# Fitting a minibinder to a MarR family regulator

An arginine projects from a helix of the target, a MarR family winged helix-turn-helix transcriptional regulator from Actinomycetes. Its side chain offers two kinds of surface: a charged tip that donates hydrogen bonds, and a hydrocarbon stem that nonpolar groups can lie against. A 92-residue minibinder is modelled around it.

Target sequence: MATAPTGESAELRAALLAGQRFRQAVADHVGLSLSATVALGHLADAGGRLSPGELAERMLVRSGTLTAVIDRLARAGHVERRPQQQDRRRVLVVLTPSGRRVAAYAQQHMERALTAAQTTPASRRWLATLAQALNEEADRVQGRSSVGAPSPHRGRAGS

Starting binder: MEIEVELVNAYEDELLGLVIFEFELTTEDGEEFEAEVIFGLELIYIFIYEFDENGNIIKEKQYVGEEVDEDKEEIAKEKLQETAEEAIEELR

Predicted structure:
């Protein structure tokens, strides 16, 4: 009979710290802030264009802090703001070729780490499940859960 | 399917350690696209864009990189041709 491992949360803490260190190393190498580097990744994952609101949702941040991130990326030449054809009051944040190259650089190193860890489609799906669980718990900590409100049996999708 | 692949630029980004080839693509019907093939450490990235000012990406694909010191341009054209055929087929 196996006892509950004392280090279950310790492994998660180590993985989160390693992930943070990895992201910071990439950011330092390319001369950007951590949040700017993360934003490039989200833009790349979305096909290179997102509204500021969509980007904020993916980054799980408030829109106010995002303006400074977008400004920094634009000054570095990694993104452009373009008005939407159908609604010129709305803008899209659009990844430039140089921004795509930075995102590719980060992705290359991430894939190399995943290869070294011998991940499989099943283990990658498990990572997605873990991320969803962490996001849901973060929502509860922030008071964004349905606690205190009668809620019919609806599951919460990850944000 | 006949897709004309023209190399426009090739260079190395020394900061990122990437070798980049830029191409223009033209289909038999006269449709035009832009593309990049990027050689990294372990992966080759291919991006194909609409030619117009919107620059929407229509295809993104990755391949496991090969350790060759030469013929990167030829490998880039070969992989791009294959990827472009897939992308155009999906559009139609």
């Amino acid at each position: 009979m196996a006892t509950a491992p004392t280090g279950e949360s310790a492994e998660l803490r180590a993985a989160l710290l390693a992930g943070q260190r990895f992201r910071q190393a990439v950011a330092d190498h390319v001369g950007l802030s951590l949040s700017a580097t993360v934003a490039l990744g989200h833009l790349a994952d979305a096909g290179g264009r997102l509204s500021p609101g969509e980007l904020a949702e993916r980054m799980l941040v408030r829109s106010g802090t995002l303006t400074a991130v977008i400004d920094r990326l634009a000054r570095a030449g990694h993104v452009e703001r373009r008005p939407q054809q159908q609604d010129r009051r709305r803008v899209l944040v659009v990844l430039t070729p140089s921004g795509r190259r930075v995102a590719a650089y980060a992705q290359q190193h991430m894939e190399r780490a995943l290869t070294a860890a011998q991940t499989t489609p099943a283990s990658r799906r498990w990572l997605a499940t873990l991320a969803q669980a962490l996001n849901e718990e973060a929502d509860r900590v922030q008071g964004r859960s349905s606690v205190g409100a009668p809620s019919p049996h609806r599951g919460r999708a990850g944000s | 399917m006949e897709i004309e692949v023209e190399l426009v630029n090739a260079y190395e980004d020394e900061l990122l350690g990437l070798v980049i080839f830029e191409f223009e693509l033209t289909t038999e019907d006269g449709e035009e696209f832009e593309a990049e093939v990027i050689f990294g450490l372990e992966l080759i990235y291919i991006f194909i864009y609409e030619f117009d000012e919107n620059g929407n990406i229509i295809k993104e694909k990755q391949y496991v990189g090969e350790e060759v010191d030469e013929d990167k341009e030829e490998i880039a054209k070969e992989k791009l041709q294959e990827t472009a055929e897939e992308a155009i087929e999906e559009l139609r």

All structures and effects on binding described here come from computer prediction, not from measurement.

The arginine is target R101, and in the starting design binder residues Y11, L16, I20, E36 and I38 surround it. Farther along the helix, binder residues L41, E42, L43 and Y45 meet the stretch from target A104 to R112. On the other side, a binder loop carrying N54 and N56 reaches target R49 and R82. Every mutation is made in the binder, and each mutant is compared with the current lead, the best design up to that point.

## 1. E42N

With E42N, the complex is predicted to be more loosely bound. Binder E42 sits in a loop, where it lies against target R112 and forms a salt bridge with it. Asparagine is shorter and neutral, so it cannot supply that charge pairing. The mutant has no reliable modelled pose, which leaves its new contacts unknown. The starting design remains the current lead.

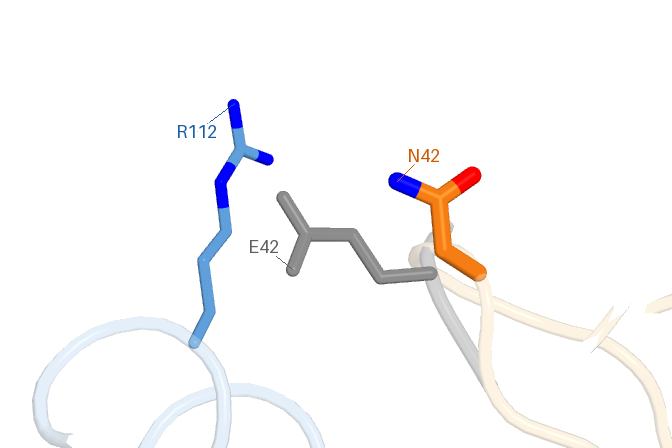
Binder mutation E42N beside target R112, with the old side chain in gray, the new one in orange and target residues in blue. Here and below, any dashes link polar atoms that lie close in one sampled model; a bond that most other predictions lack is treated as absent in the text.

## 2. I20V

The predicted verdict on I20V is no real effect on binding. Binder I20, on the second strand, rests against target R101, whereas valine, one carbon smaller, only grazes it. Other binder side chains also cover this arginine, which may explain the tolerance. The mutation is not kept.

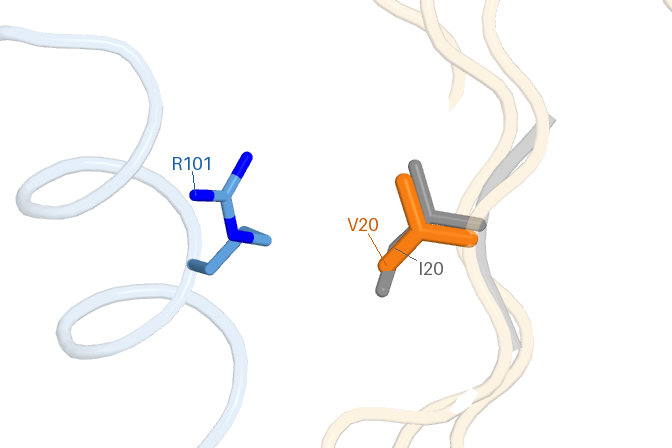
Binder mutation I20V beside target R101.

## 3. L16I and E22L

For the binder carrying L16I and E22L, the modelled association is disfavored relative to the current lead. Binder L16 extends from a loop onto target R101, V102 and Y105, while E22, on the second strand, hardly reaches R101. Isoleucine moves the side-chain branch closer to the backbone, and E22L removes a negative charge near the arginine. Either could be responsible, and the pose is too uncertain to separate them. Both are discarded.

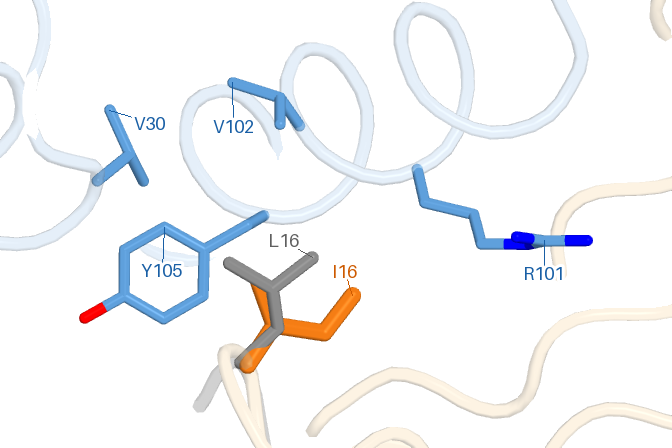
Binder mutation L16I with target V30, R101, V102 and Y105.

## 4. N56F

Predicted affinity following N56F is essentially unchanged. Binder N56 hydrogen-bonds from its loop to target R49. Phenylalanine cannot make that bond and only brushes target R49 and R82, while elsewhere binder L15 settles against target H29. The gain may offset the loss, or the original bond may be worth little. The current lead keeps its asparagine.

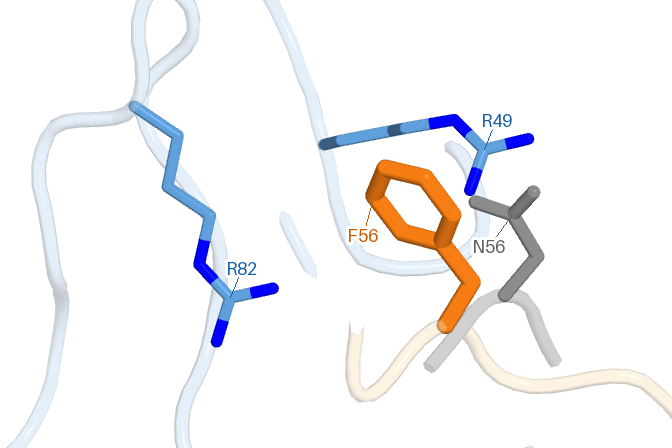
Binder mutation N56F with target R49 and R82.

## 5. Y11L

Y11L is a predicted loss for binding. Binder Y11, on the first strand, hydrogen-bonds to target R101. Leucine has neither the hydroxyl nor the reach of tyrosine, and the mutant cannot be placed on the target with confidence. The missing bond is a plausible cause, although the ring may also support the binder's own structure. Tyrosine stays.

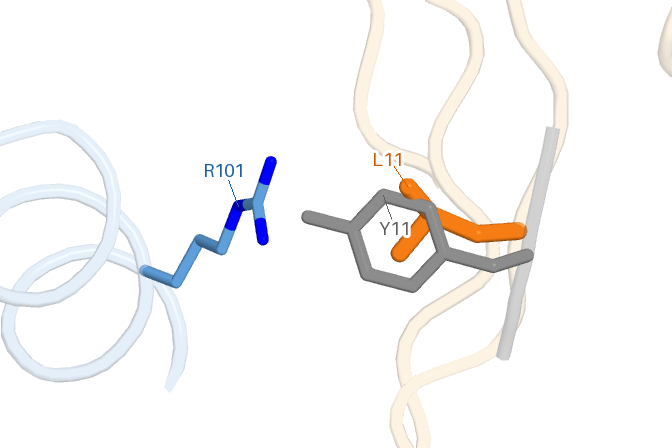
Binder mutation Y11L beside target R101.

## 6. E42D

In the prediction, the E42D mutant binds less well than the current lead. Aspartate preserves the charge that pairs with target R112 but is one methylene shorter, and no dependable pose emerges. Since asparagine and aspartate are both short and both fare worse, charge alone seems insufficient. The length of glutamate probably helps it reach and lie along the arginine, and E42 is retained.

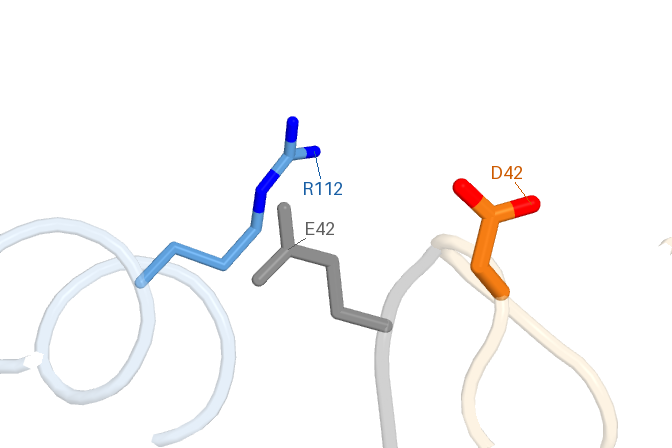
Binder mutation E42D beside target R112.

## 7. L16A and N56F

With L16A and N56F together, the modelled complex seems less tightly bound. Alanine leaves only a methyl group where binder L16 covers target R101, V102 and Y105, and phenylalanine again removes the group that bonds to target R49. The pose is uncertain. Because N56F alone is about neutral, the truncation at position 16 is the likelier cause. Neither mutation is carried forward.

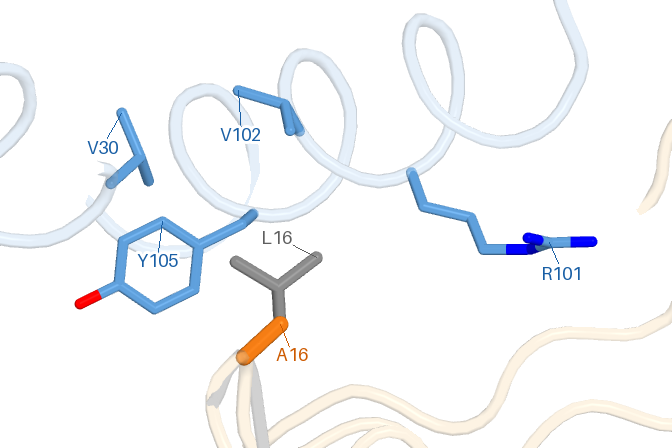
Binder mutation L16A, with the mutant laid onto the earlier design's pose, near target V30, R101, V102 and Y105.

## 8. L16S

For L16S, the prediction is reduced binding. Serine puts a small polar group where leucine fills the space beside target R101, V102 and Y105, and no convincing pose results. This single mutation shows that position 16 is sensitive on its own, probably because the patch needs a sizeable nonpolar partner. The starting design is still the current lead.

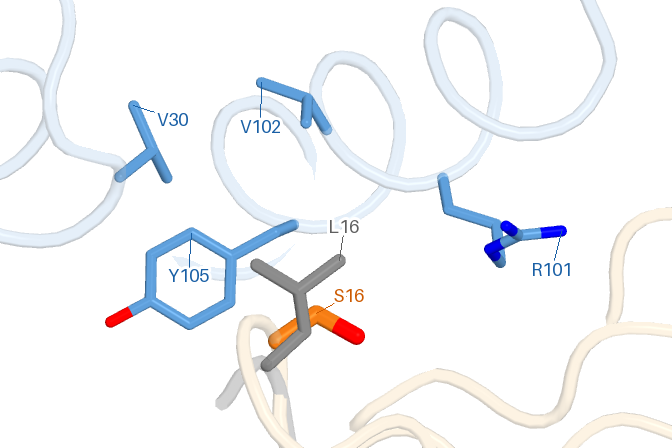
Binder mutation L16S with target V30, R101, V102 and Y105.

## 9. N56H

For the binder carrying N56H, the predicted association is favored over the current lead. In place of asparagine's bond to target R49, histidine hydrogen-bonds to target E80 and lies against E80 and R82, both on a strand. Phenylalanine offers a ring here without benefit, so the advantage plausibly comes from a ring that can also hydrogen-bond.

The whole binder shifts as well. Binder L15, Y45 and Y49 gain packing against target H29, Q107 and P97, respectively. Binder Y11 loses its bond to target R101, N54 its backbone bond to R82, and I57 its contact with R100. The Y11 bond is therefore dispensable in this pose. The N56H mutant becomes the current lead.

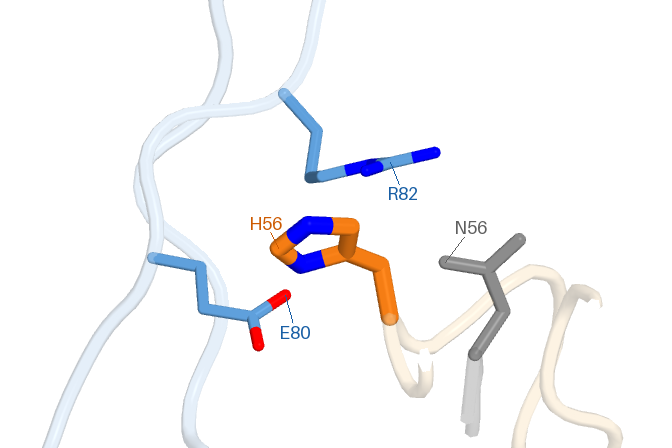
Binder mutation N56H with target E80 and R82, with the old binder laid onto the new pose.

## 10. L18F and I57V

Computed affinity following L18F and I57V is higher. On the second strand, binder L18 touches only target R101, but the broader phenylalanine spreads across R101, A104, Y105 and Q108. In the loop, binder I57 rests on target T96, whereas valine meets P97 and makes a backbone hydrogen bond to R82.

Binder F51 also gains contact with target P97, while I20 leaves R101 and Y45 leaves Q107. Wider coverage of the helix is an attractive explanation, but neither mutation is tested alone, so the credit cannot be divided. Both enter the current lead.

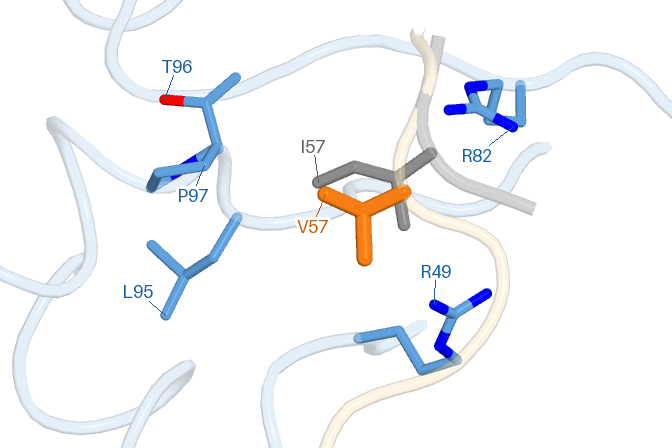
Binder mutation I57V with target R49, R82, L95, T96 and P97.

## 11. L16I

L16I, this time by itself, is a loss for predicted binding. Isoleucine touches target R101 and Y105, just as leucine does in the current lead, but the pose moves. Binder L15 trades target H29 for V30, the backbone bond to target Q108 passes from binder L41 to L43, and I20 regains R101. Binder H56 loses its bond to target E80.

Branching next to the backbone may reposition the loop and, through it, the rest of the interface. Together with the alanine and serine mutants, this suggests that shape matters here as well as nonpolar bulk. Leucine is kept.

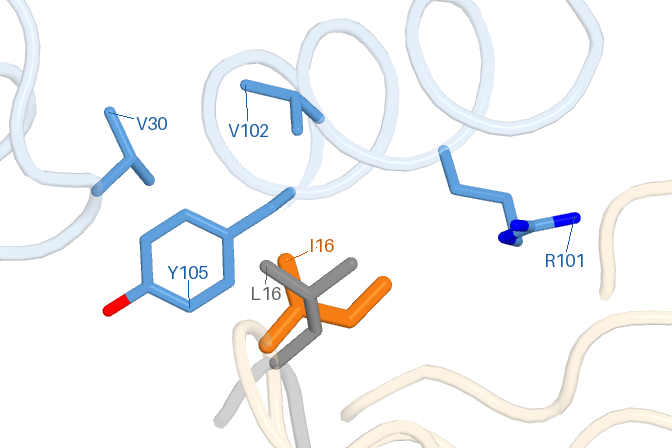
Binder mutation L16I with target V30, R101, V102 and Y105.

## 12. E60S

The E60S mutant is predicted to outperform the current lead in binding. Binder E60, on the fifth strand, forms salt bridges with target R49 and R100, and serine replaces these with a hydrogen bond to R100. Binder I20 and Y45 gain packing against target R101 and Q108, respectively. Binder V57 moves to target V94, giving up P97 and its backbone bond to R82, and F51 also leaves P97.

The contacts do not clearly explain why losing salt bridges helps. Exposed ion pairs often contribute little, and a smaller residue may let the surfaces settle together. E60S joins the current lead.

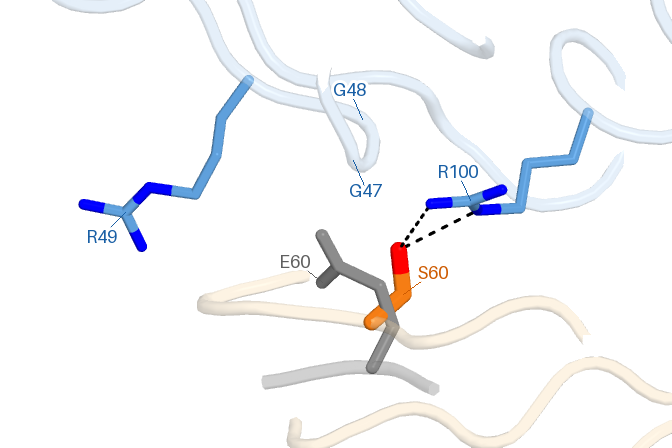
Binder mutation E60S with target G47, G48, R49 and R100.

## 13. I3V

With I3V, the complex is predicted to be about as tightly bound as before. Neither isoleucine nor valine at this position on the binder's first strand makes lasting contact with the target, which fits the neutral result. The mutation is not adopted.

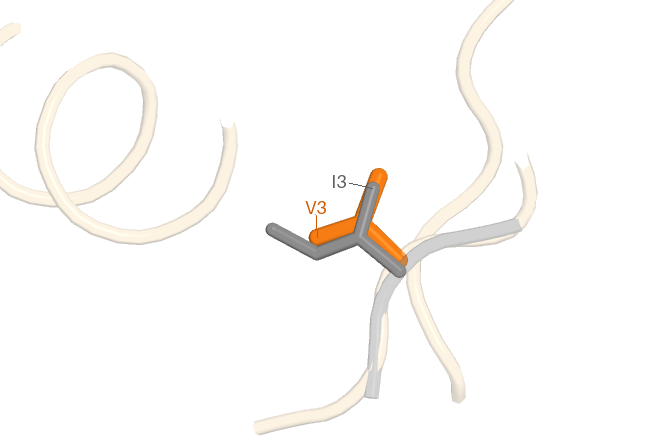
Binder mutation I3V, with no target residue close enough to be drawn.

## 14. Y45F

The prediction for Y45F is sharply reduced binding. Binder Y45, on the fourth strand, lies against target A104 and Q108 and hydrogen-bonds to their backbone. Phenylalanine keeps that packing and adds Q107, but lacks the hydroxyl needed for the bonds.

Farther away, binder H56 loses its bond to target E80, and I58 its backbone bond to R49. The hydroxyl thus appears to fix the binder's position on the helix in a way that packing alone cannot. Y45 is retained.

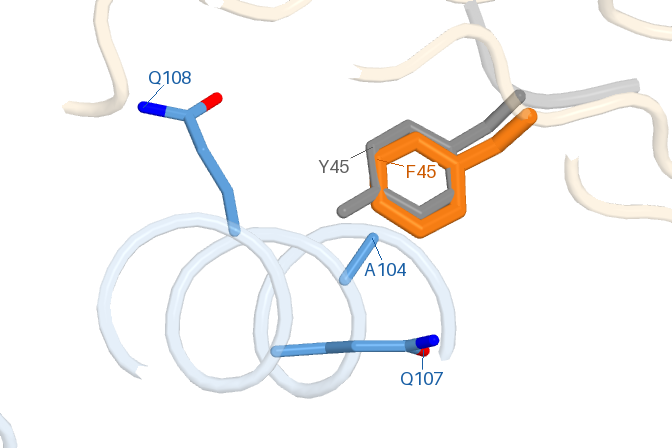
Binder mutation Y45F with target A104, Q107 and Q108.

## 15. L43M and K61E

For the binder carrying L43M and K61E, the modelled association is on par with the current lead. Binder L43, on the fourth strand, touches target Q108 and E111, whereas the more flexible methionine finds no consistent partner. Position 61, on the fifth strand, only skims target R100 as either lysine or glutamate. Both positions may be peripheral, or opposing effects may cancel. Neither mutation is kept.

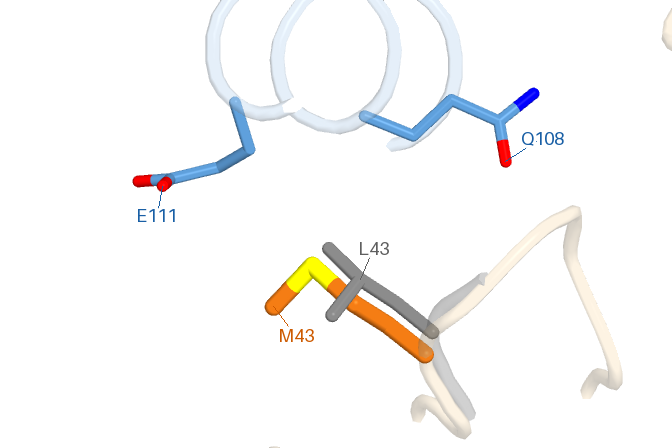
Binder mutation L43M with target Q108 and E111.

## What the predictions favor

The best design is the lead from mutant 12, which combines L18F, N56H, I57V and E60S. It is predicted to bind far better than the starting design, and its interface is modelled with confidence.

Final binder: MEIEVELVNAYEDELLGFVIFEFELTTEDGEEFEAEVIFGLELIYIFIYEFDENGHVIKSKQYVGEEVDEDKEEIAKEKLQETAEEAIEELR

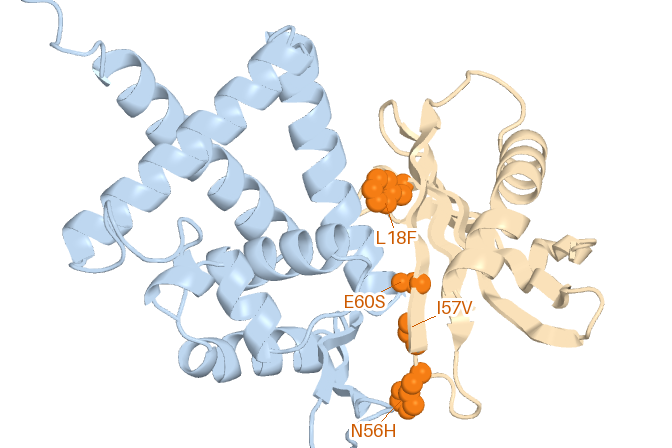
The final complex, with the target in pale blue, the binder in pale orange and side chains that differ from the start as orange spheres.

Along the target helix, the predictions favor nonpolar cover secured by well-placed polar groups. Binder L16 and F18 cover target R101 and Y105, while binder E36 pairs with the arginine's charge. Position 45 calls for tyrosine, whose hydroxyl reaches the backbone of target A104 and Q108. Beside target R112, glutamate at position 42 is preferred to shorter side chains, although the final model shows packing there without the salt bridge.

On the other side of the site, the models favor a hydrogen-bonding ring, histidine, at position 56 against target E80 and R82, and a small polar serine at 60 beside target R100. Valine at 57 is supported only in combination with F18.

The changes to avoid are removing the Y45 hydroxyl, shortening E42, and making position 16 small or branched next to the backbone. Replacing Y11 with leucine is also disfavored, at least in the starting design. Nor should every target arginine be given an acidic partner: near R49 and R100, serine is predicted to serve better than glutamate.